The target is an addiction module antitoxin from Nostoc, and the sequence used may be a single domain of it. The site consists mostly of loops, including the N-terminal segment, together with a few strand residues, and it mixes hydrophobic and charged side chains. The binder is a nanobody (VHH). All structures and outcomes here are computed predictions, not laboratory measurements.

Target sequence: MSEQPFIQVEAAPTFNRNLRTLAKKYRSIRSDIQPVIEQLERGDLPGDRISGISYEIFKLRVRNSNIQKGKSGGYRLIYYLKTAKGIILLTIYTKSEQGDITADELTSIIADYEQHAAREDEDVKNNSSTELL

Starting nanobody: QVQLVESGGGLVQAGGSLRLSCAASGAISGFIYVTWFRQAPGKEREFVAAVLISDGSTTYLPSVKGRFTISRDNAKNTVYLQMSSLKPEDTAVYYCGGPRYLEDNPNKARVYWGQGTQVTVSS

Backbone model:
């Protein structure tokens, strides 16, 4: 534990949107995912790599404490190793809402996240140029 | 079982240079990225520099940018940190490490760290 690296965990817009929607139905979702976030911050990388895509993406199952034991509806959490010190939570969904997420869906989520992040970087760099006015 | 071993630390006067090495016992190509962190007594661990193994792109802590250079030598399974214009505030234990896909289960990854090498910069 003391030898674990510093890892920043942030959330993509899609993750935050899905989290808010799921929280209306499953009131304990934030407490259910908190141990996973802490795991990631310690440098533990739970779940399985998603193959067939050029990004370093992992998928894991998270117990949904708001459903009966043995019922389907556990969470699927997808995260992306974007940078040497950063993990991006890409999306979250329940098994009952969606089957396997596709590579095309993941590529679209990453592209949206990276485009949003690139605009923020460009705005900071170019704020003295007043191109946005 | 992959091991990382840091070397190249030591005592140096301010303004001097050192090159740290991070040697892997297995193929460095299995790493996603390799990072140098440092930790001074009484302080939290601090990111210093990283190299993405797939394309060689680099990231630096702002206070070391221009003074430190991270590089890789895939043939020697080694990552280097060239440190120049050293300052007393660079004094720390330097650790290398990062996430690597497991050889026996390439769908899983694990973070590996070395034991660290001491760098001391005297005024």
């Amino acid at each position: 534990m003391s030898e674990q690296p510093f890892i920043q965990v942030e959330a993509a817009p899609t993750f935050n949107r899905n989290l808010r929607t799921l929280a209306k139905k499953y009131r304990s979702i934030r407490s259910d995912i908190q141990p996973v976030i802490e795991q990631l911050e310690r440098g533990d990388l739970p779940g399985d790599r998603i193959s067939g895509i050029s990004y370093e993406i992992f998928k894991l199952r998270v117990r949904n404490s708001n459903i009966q034991k043995g019922k389907s509806g556990g969470y699927r959490l997808i995260y992306y190793l974007k940078t040497a010190k950063g993990i991006i939570l890409l999306t979250i969904y329940t098994k009952s809402e969606q089957g396997d997420i596709t590579a095309d869906e993941l590529t679209s989520i990453i592209a949206d996240y990276e485009q949003h992040a690139a605009r923020e970087d460009e705005d900071v760099k170019n704020n003295s140029s007043t191109e946005l006015l | 079982q992959v091991q990382l071993v840091e070397s190249g630390g030591g005592l140096v006067q301010a303004g001097g240079s050192l090159r740290l090495s991070c040697a892997a016992s297995g193929a460095i190509s299995g790493f996603i990225y390799v990072t140098w962190f440092r930790q001074a007594p009484g302080k939290e661990r601090e990111f210093v520099a990283a190299v993405l193994i797939s394309d060689g792109s680099t990231t630096y802590l702002p206070s070391v940018k221009g003074r430190f250079t991270i590089s890789r030598d895939n043939a020697k399974n080694t990552v280097y940190l060239q440190m120049s214009s050293l300052k007393p505030e660079d004094t720390a234990v330097y650790y290398c490490g990062g996430p690597r896909y497991l050889e026996d289960n390439p769908n899983k990854a694990r973070v590996y760290w070395g034991q660290g090498t001491q760098v001391t910069v005297s005024s």

Residues are numbered sequentially along each chain, not by an antibody scheme. At the start, the binder's CDR3 lies across target Leu45, Asp48, Arg49, Glu56 and Phe58, while CDR1 meets target Glu56, Thr83 and Ala84. The framework covers the target's N-terminal segment and Lys85. Each round mutates the working design, meaning the best so far, and is judged against it.

Round 1 makes two CDR3 mutations, Y101D and P106H, and the variant is predicted to bind the target far worse. Binder Tyr101 hydrogen-bonds to target Arg49 and Glu56 and rests against both and against Phe58, whereas binder Pro106 only grazes Arg49. The variant cannot be placed reliably, so its contacts are unknown. Trading a ring for a short acid near Glu56 is a plausible cause, but the two mutations are not separated.

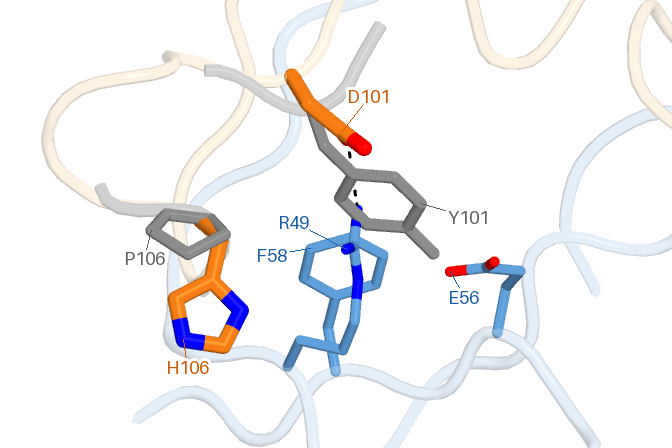
Y101D and P106H near target Arg49, Glu56 and Phe58, with old side chains in gray, new ones in orange and target residues in blue. The close-ups each come from a single predicted structure, whose polar contacts are dashed; the description keeps to bonds found in a majority of the models.

In round 2, Y33E with Y101E is predicted to leave the nanobody a far poorer binder. Tyr33, in CDR1, lies against target Thr83 and Ala84 and hydrogen-bonds to the Ala84 backbone. With both tyrosines replaced, no dependable binding geometry emerges. Glutamate probably substitutes poorly for a broad aromatic surface at one or both positions.

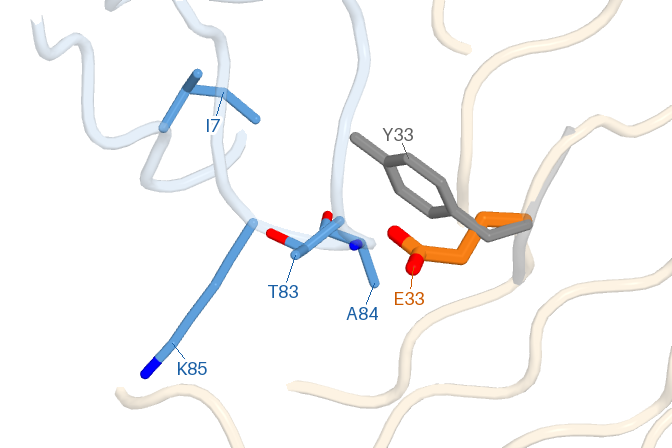
Y33E laid onto the earlier design's pose, with target Ile7, Thr83, Ala84 and Lys85.

Round 3 combines P106I and K108V, yielding a binder expected to grip the target much less firmly. Lys108, in CDR3, forms a salt bridge with target Asp48 and a hydrogen bond to the backbone of target Gly47. A valine side chain can do neither, and removing the proline may also loosen the loop. The modelled complex is too uncertain to distinguish these effects.

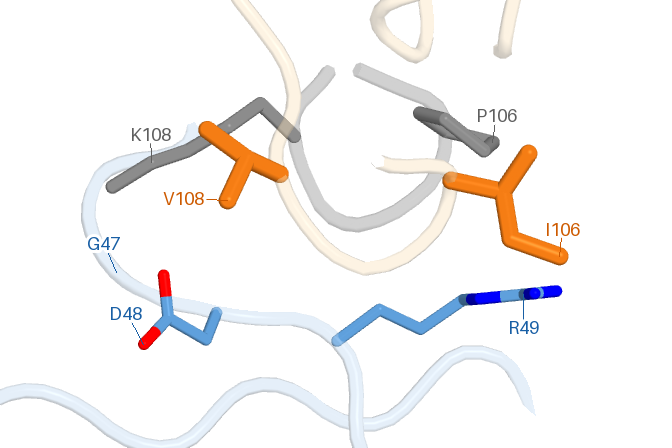
K108V and P106I beside target Gly47, Asp48 and Arg49.

Where Y33R and Y101F are made, in round 4, predicted affinity falls steeply. Phenylalanine keeps the ring at binder position 101 but lacks the hydroxyl for bonding to target Arg49 and Glu56, while arginine puts a flexible, charged chain where a ring met target Thr83 and Ala84. The variant has no trustworthy placement, and either mutation could be responsible.

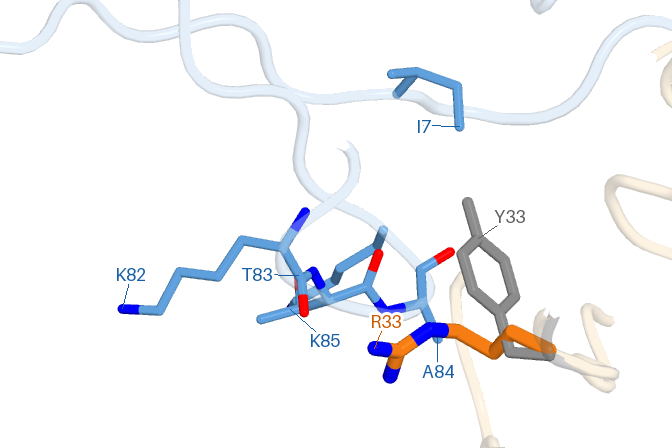
Y33R laid onto the earlier design's pose, with target Ile7 and Lys82 through Lys85.

Round 5 tests Y101Q alone, and the variant shows a large loss in computed affinity. Glutamine can form hydrogen bonds but offers no ring to target Arg49 and Phe58, and the binder again fails to settle convincingly on the target. This single mutation suggests that Tyr101 anchors the starting interface in a way that polarity alone cannot.

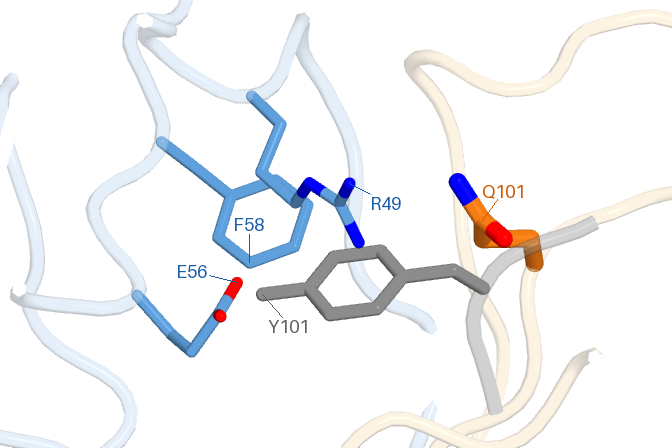
Y101Q among target Arg49, Glu56 and Phe58.

When the binder takes on L52R in round 6, the predicted result is a large improvement in binding. Leu52, in CDR2, has no lasting contact with the target, but arginine reaches target Glu56 for a salt bridge and hydrogen-bonds to the backbone of target Ser54. Nearby, binder Ile32 gains packing against target Leu81, and binder Tyr33 bonds to the backbone of target Lys82. Binder Tyr101 lets go of Glu56, and binder Val111 of target Gly43. The gain probably comes from an idle position now supplying a charged partner for Glu56. L52R enters the working design.

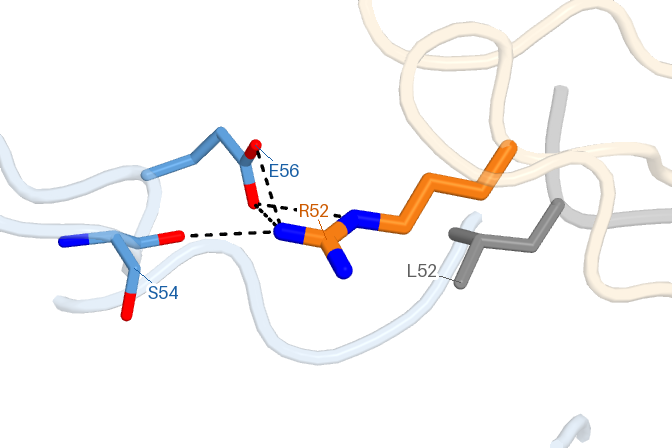
L52R with target Ser54 and Glu56.

The round 7 variant, carrying R52D and A109V, binds the target far worse in the prediction. Aspartate reverses the charge that paired with target Glu56, and valine enlarges a CDR3 side chain that sits against target Leu45 and Phe58. The lost salt bridge is a likely contributor, but no reliable complex is obtained and the share due to valine is unknown.

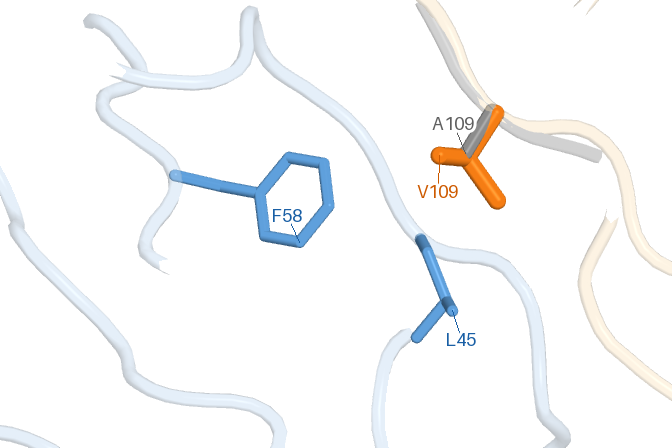
A109V beside target Leu45 and Phe58.

Round 8 repeats Y101Q, now alongside Arg52, and it is predicted to leave a much poorer binder. Glutamine keeps the hydrogen bond to target Arg49 but loses the tyrosine's packing against that residue and target Phe58. New contacts from binder Ile32 to Arg49 and from binder Val111 to target Gly43 do not compensate. Because the hydrogen bond survives, the ring's packing appears to be what is missed.

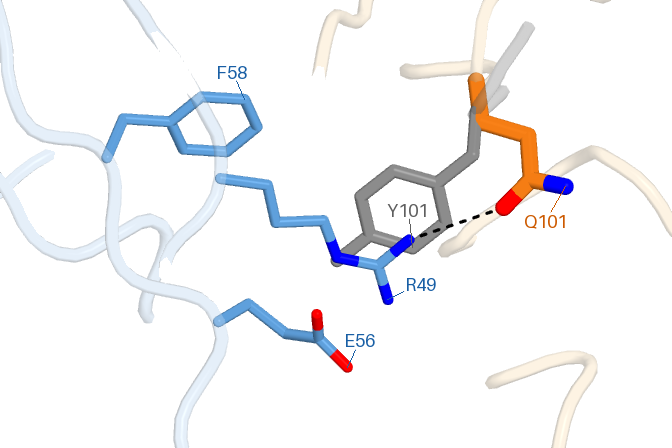
Y101Q in the Arg52 design, with target Arg49, Glu56 and Phe58.

In round 9, Y33R alone yields a binder modelled to hold the target far less firmly. Arginine forms a salt bridge with target Glu56, bonds to the backbone of target Leu81 and Lys82, and still lies against Thr83. However, the tyrosine's contact with target Ala84 disappears, binder Ile32 leaves Leu81, and binder Tyr101 leaves target Phe58. The added polar bonds apparently do not repay the lost packing, and Arg33 may also compete with binder Arg52 for Glu56.

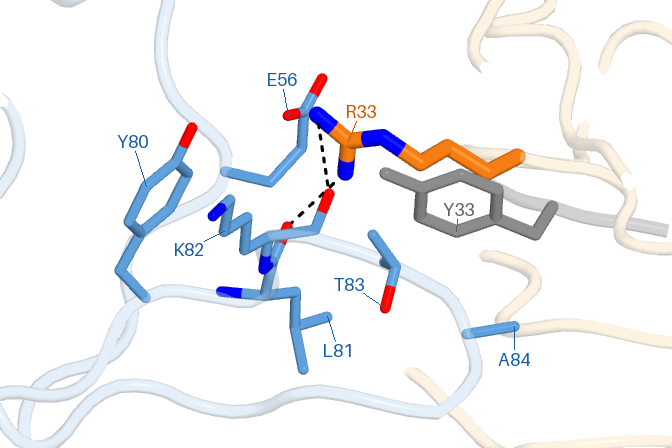
Y33R with target Glu56 and Tyr80 through Ala84.

With Y101L and P106E in round 10, expected affinity drops sharply. Leucine still touches target Arg49 but neither hydrogen-bonds to it nor reaches target Phe58. Binder position 106 remains at the margin of Arg49. The contact changes suggest that hydrophobicity alone cannot replace the tyrosine, although an effect of P106E on loop shape is not excluded.

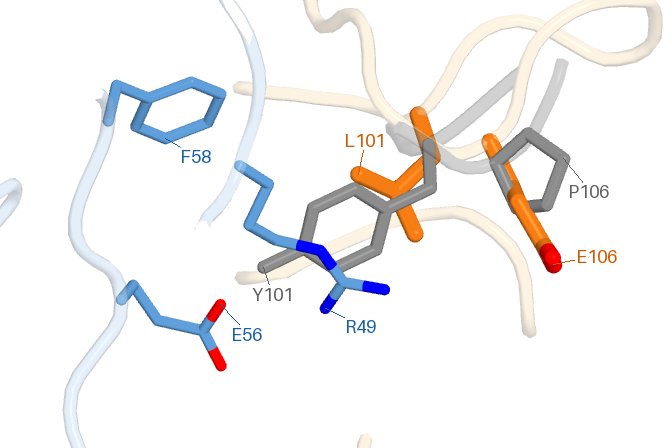
Y101L and P106E near target Arg49, Glu56 and Phe58.

Round 11 pairs R52P with N107Y and registers a loss in predicted affinity. Proline gives up the arginine's bonds to target Glu56 and Ser54, and binder Tyr101 returns to Glu56. In CDR3, Tyr107 retains the backbone-to-backbone hydrogen bond with target Arg49 and adds packing against it. These gains seem insufficient to replace the salt bridge.

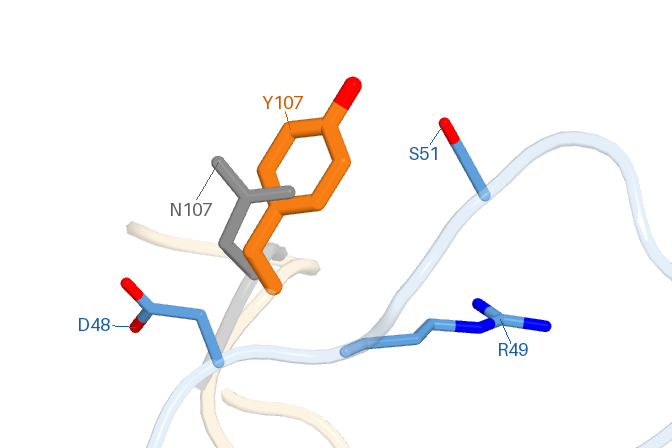
N107Y beside target Asp48, Arg49 and Ser51.

Giving the binder T35P and R52Y in round 12 results in a computed loss of binding. Tyr52 only brushes target Thr83, with none of the arginine's bonds, and Pro35 in CDR1 loses the threonine's faint contact with target Ala84. The binder shifts on the target, and its Ile32 separates from target Leu81. Both the missing charge and the backbone constraint of proline could contribute.

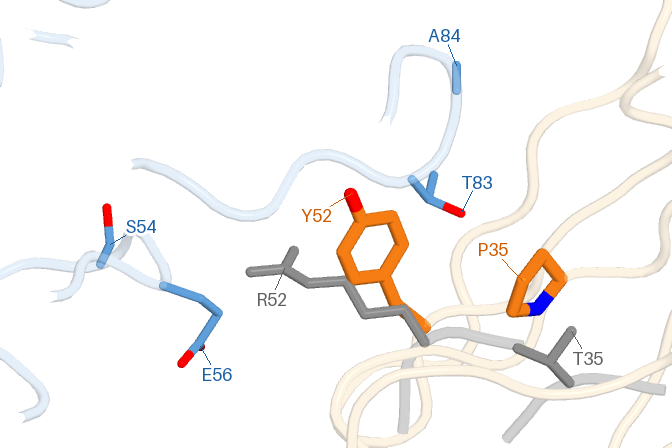
R52Y and T35P with target Ser54, Glu56, Thr83 and Ala84.

The R52D and S57E variant of round 13 is expected to bind worse. Asp52 makes no persistent contact with the target, and neither serine nor glutamate does at CDR2 position 57. Binder Tyr101 again takes up target Glu56 without making up the difference. Every replacement of Arg52 comes with a second mutation, but the repeated losses agree with round 6 in favoring a positive charge here.

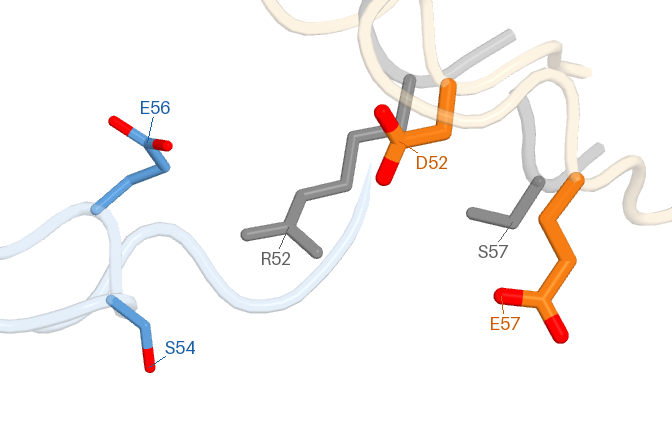
R52D and S57E with target Ser54 and Glu56.

In round 14, N107L is predicted to leave binding about unchanged. Leucine adds packing against target Asp48 and keeps the hydrogen bond to target Arg49. That bond joins the two backbones, which may explain why the side chain can change with little effect. The working design retains Asn107.

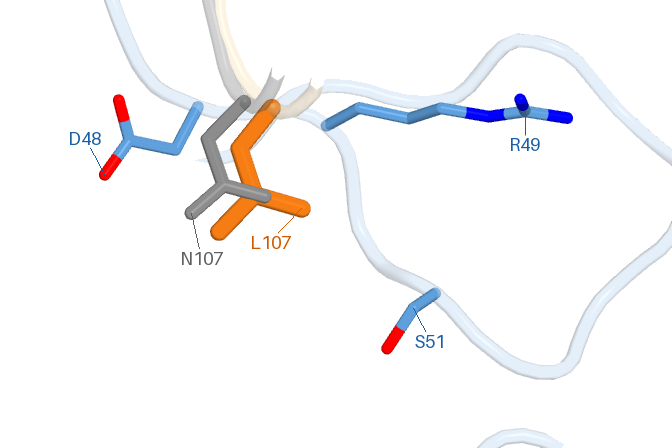
N107L beside target Asp48, Arg49 and Ser51.

Round 15 introduces A50P and V111N, yielding a binder predicted to grip the target more firmly. In CDR2, Ala50 scarcely reaches target Ala84, whereas the proline ring sits against it. In CDR3, Asn111 exchanges the valine's contact with target Leu45 for a hydrogen bond to the backbone of target Gly43. Closer packing, the new bond or both may account for the gain, and the two mutations are carried forward.

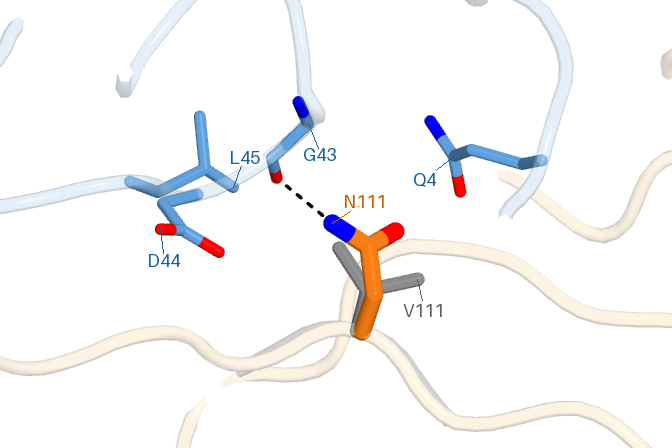
V111N with target Gln4, Gly43, Asp44 and Leu45.

Where Y33F and A109V are made, in round 16, modelled affinity climbs. Phe33 gives up the hydrogen bond to the backbone of target Lys82 but keeps target Thr83 and Ala84 and adds Leu81, suggesting that the ring matters more than the hydroxyl. Val109 meets target Leu45 and Phe58 as alanine did, perhaps more snugly, and binder Asn107 gains contact with target Asp48. Neither mutation can be credited alone, although the result shows that valine, also present in round 7, can be accommodated. Both are kept.

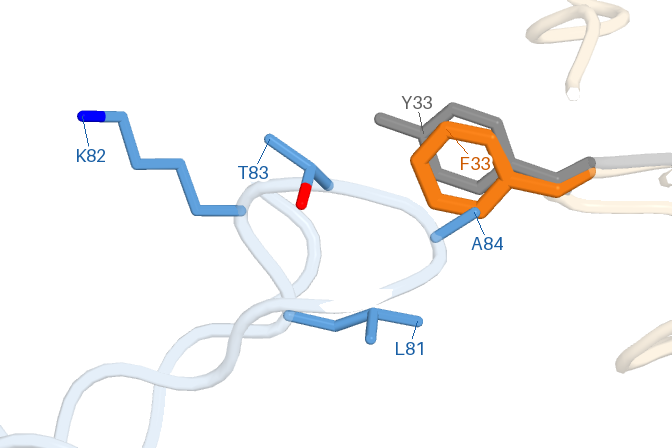
Y33F with target Leu81, Lys82, Thr83 and Ala84.

The best design overall is that of round 16. It carries Y33F, A50P, L52R, A109V and V111N, has a confidently modelled interface, and is predicted to bind far better than the starting nanobody.

Final nanobody: QVQLVESGGGLVQAGGSLRLSCAASGAISGFIFVTWFRQAPGKEREFVAPVRISDGSTTYLPSVKGRFTISRDNAKNTVYLQMSSLKPEDTAVYYCGGPRYLEDNPNKVRNYWGQGTQVTVSS

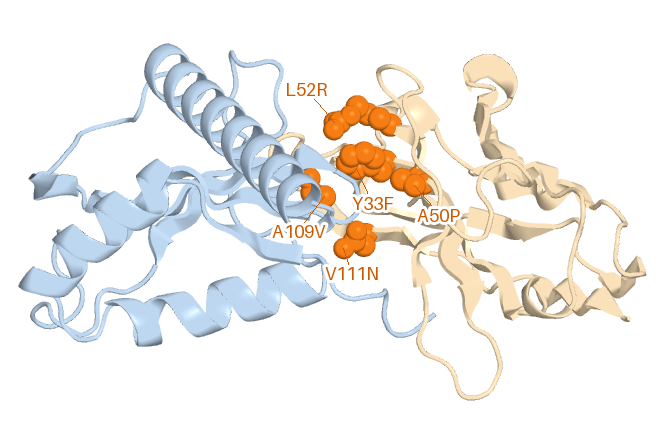
The whole final complex, with the target in pale blue, the binder in pale orange and the side chains that differ from the start as orange spheres.

The predictions favor a binder with tyrosine at position 101, lying against target Arg49 and Phe58, and arginine at 52, paired with target Glu56. They also favor an aromatic ring at 33 against target Leu81, Thr83 and Ala84. Single mutations support the importance of each of these positions. Evidence from paired mutations is less direct, but it is consistent with lysine at 108 for target Asp48, proline at 50 for target Ala84, a compact hydrophobic residue at 109 for target Leu45 and Phe58, and asparagine at 111 for the backbone of target Gly43. Position 107 bonds through its backbone and accepts leucine as well as asparagine. Framework Phe37, Arg45, Phe47 and Trp113 contact the target's N-terminal segment but remain untested.

The predictions disfavor non-aromatic replacements at binder positions 33 and 101, as well as variants that remove the positive charge at 52 or 108. On this target, the clearest predicted gain comes from placing a complementary charge at an unused position, and the thing to avoid is trading aromatic packing for extra polar bonds.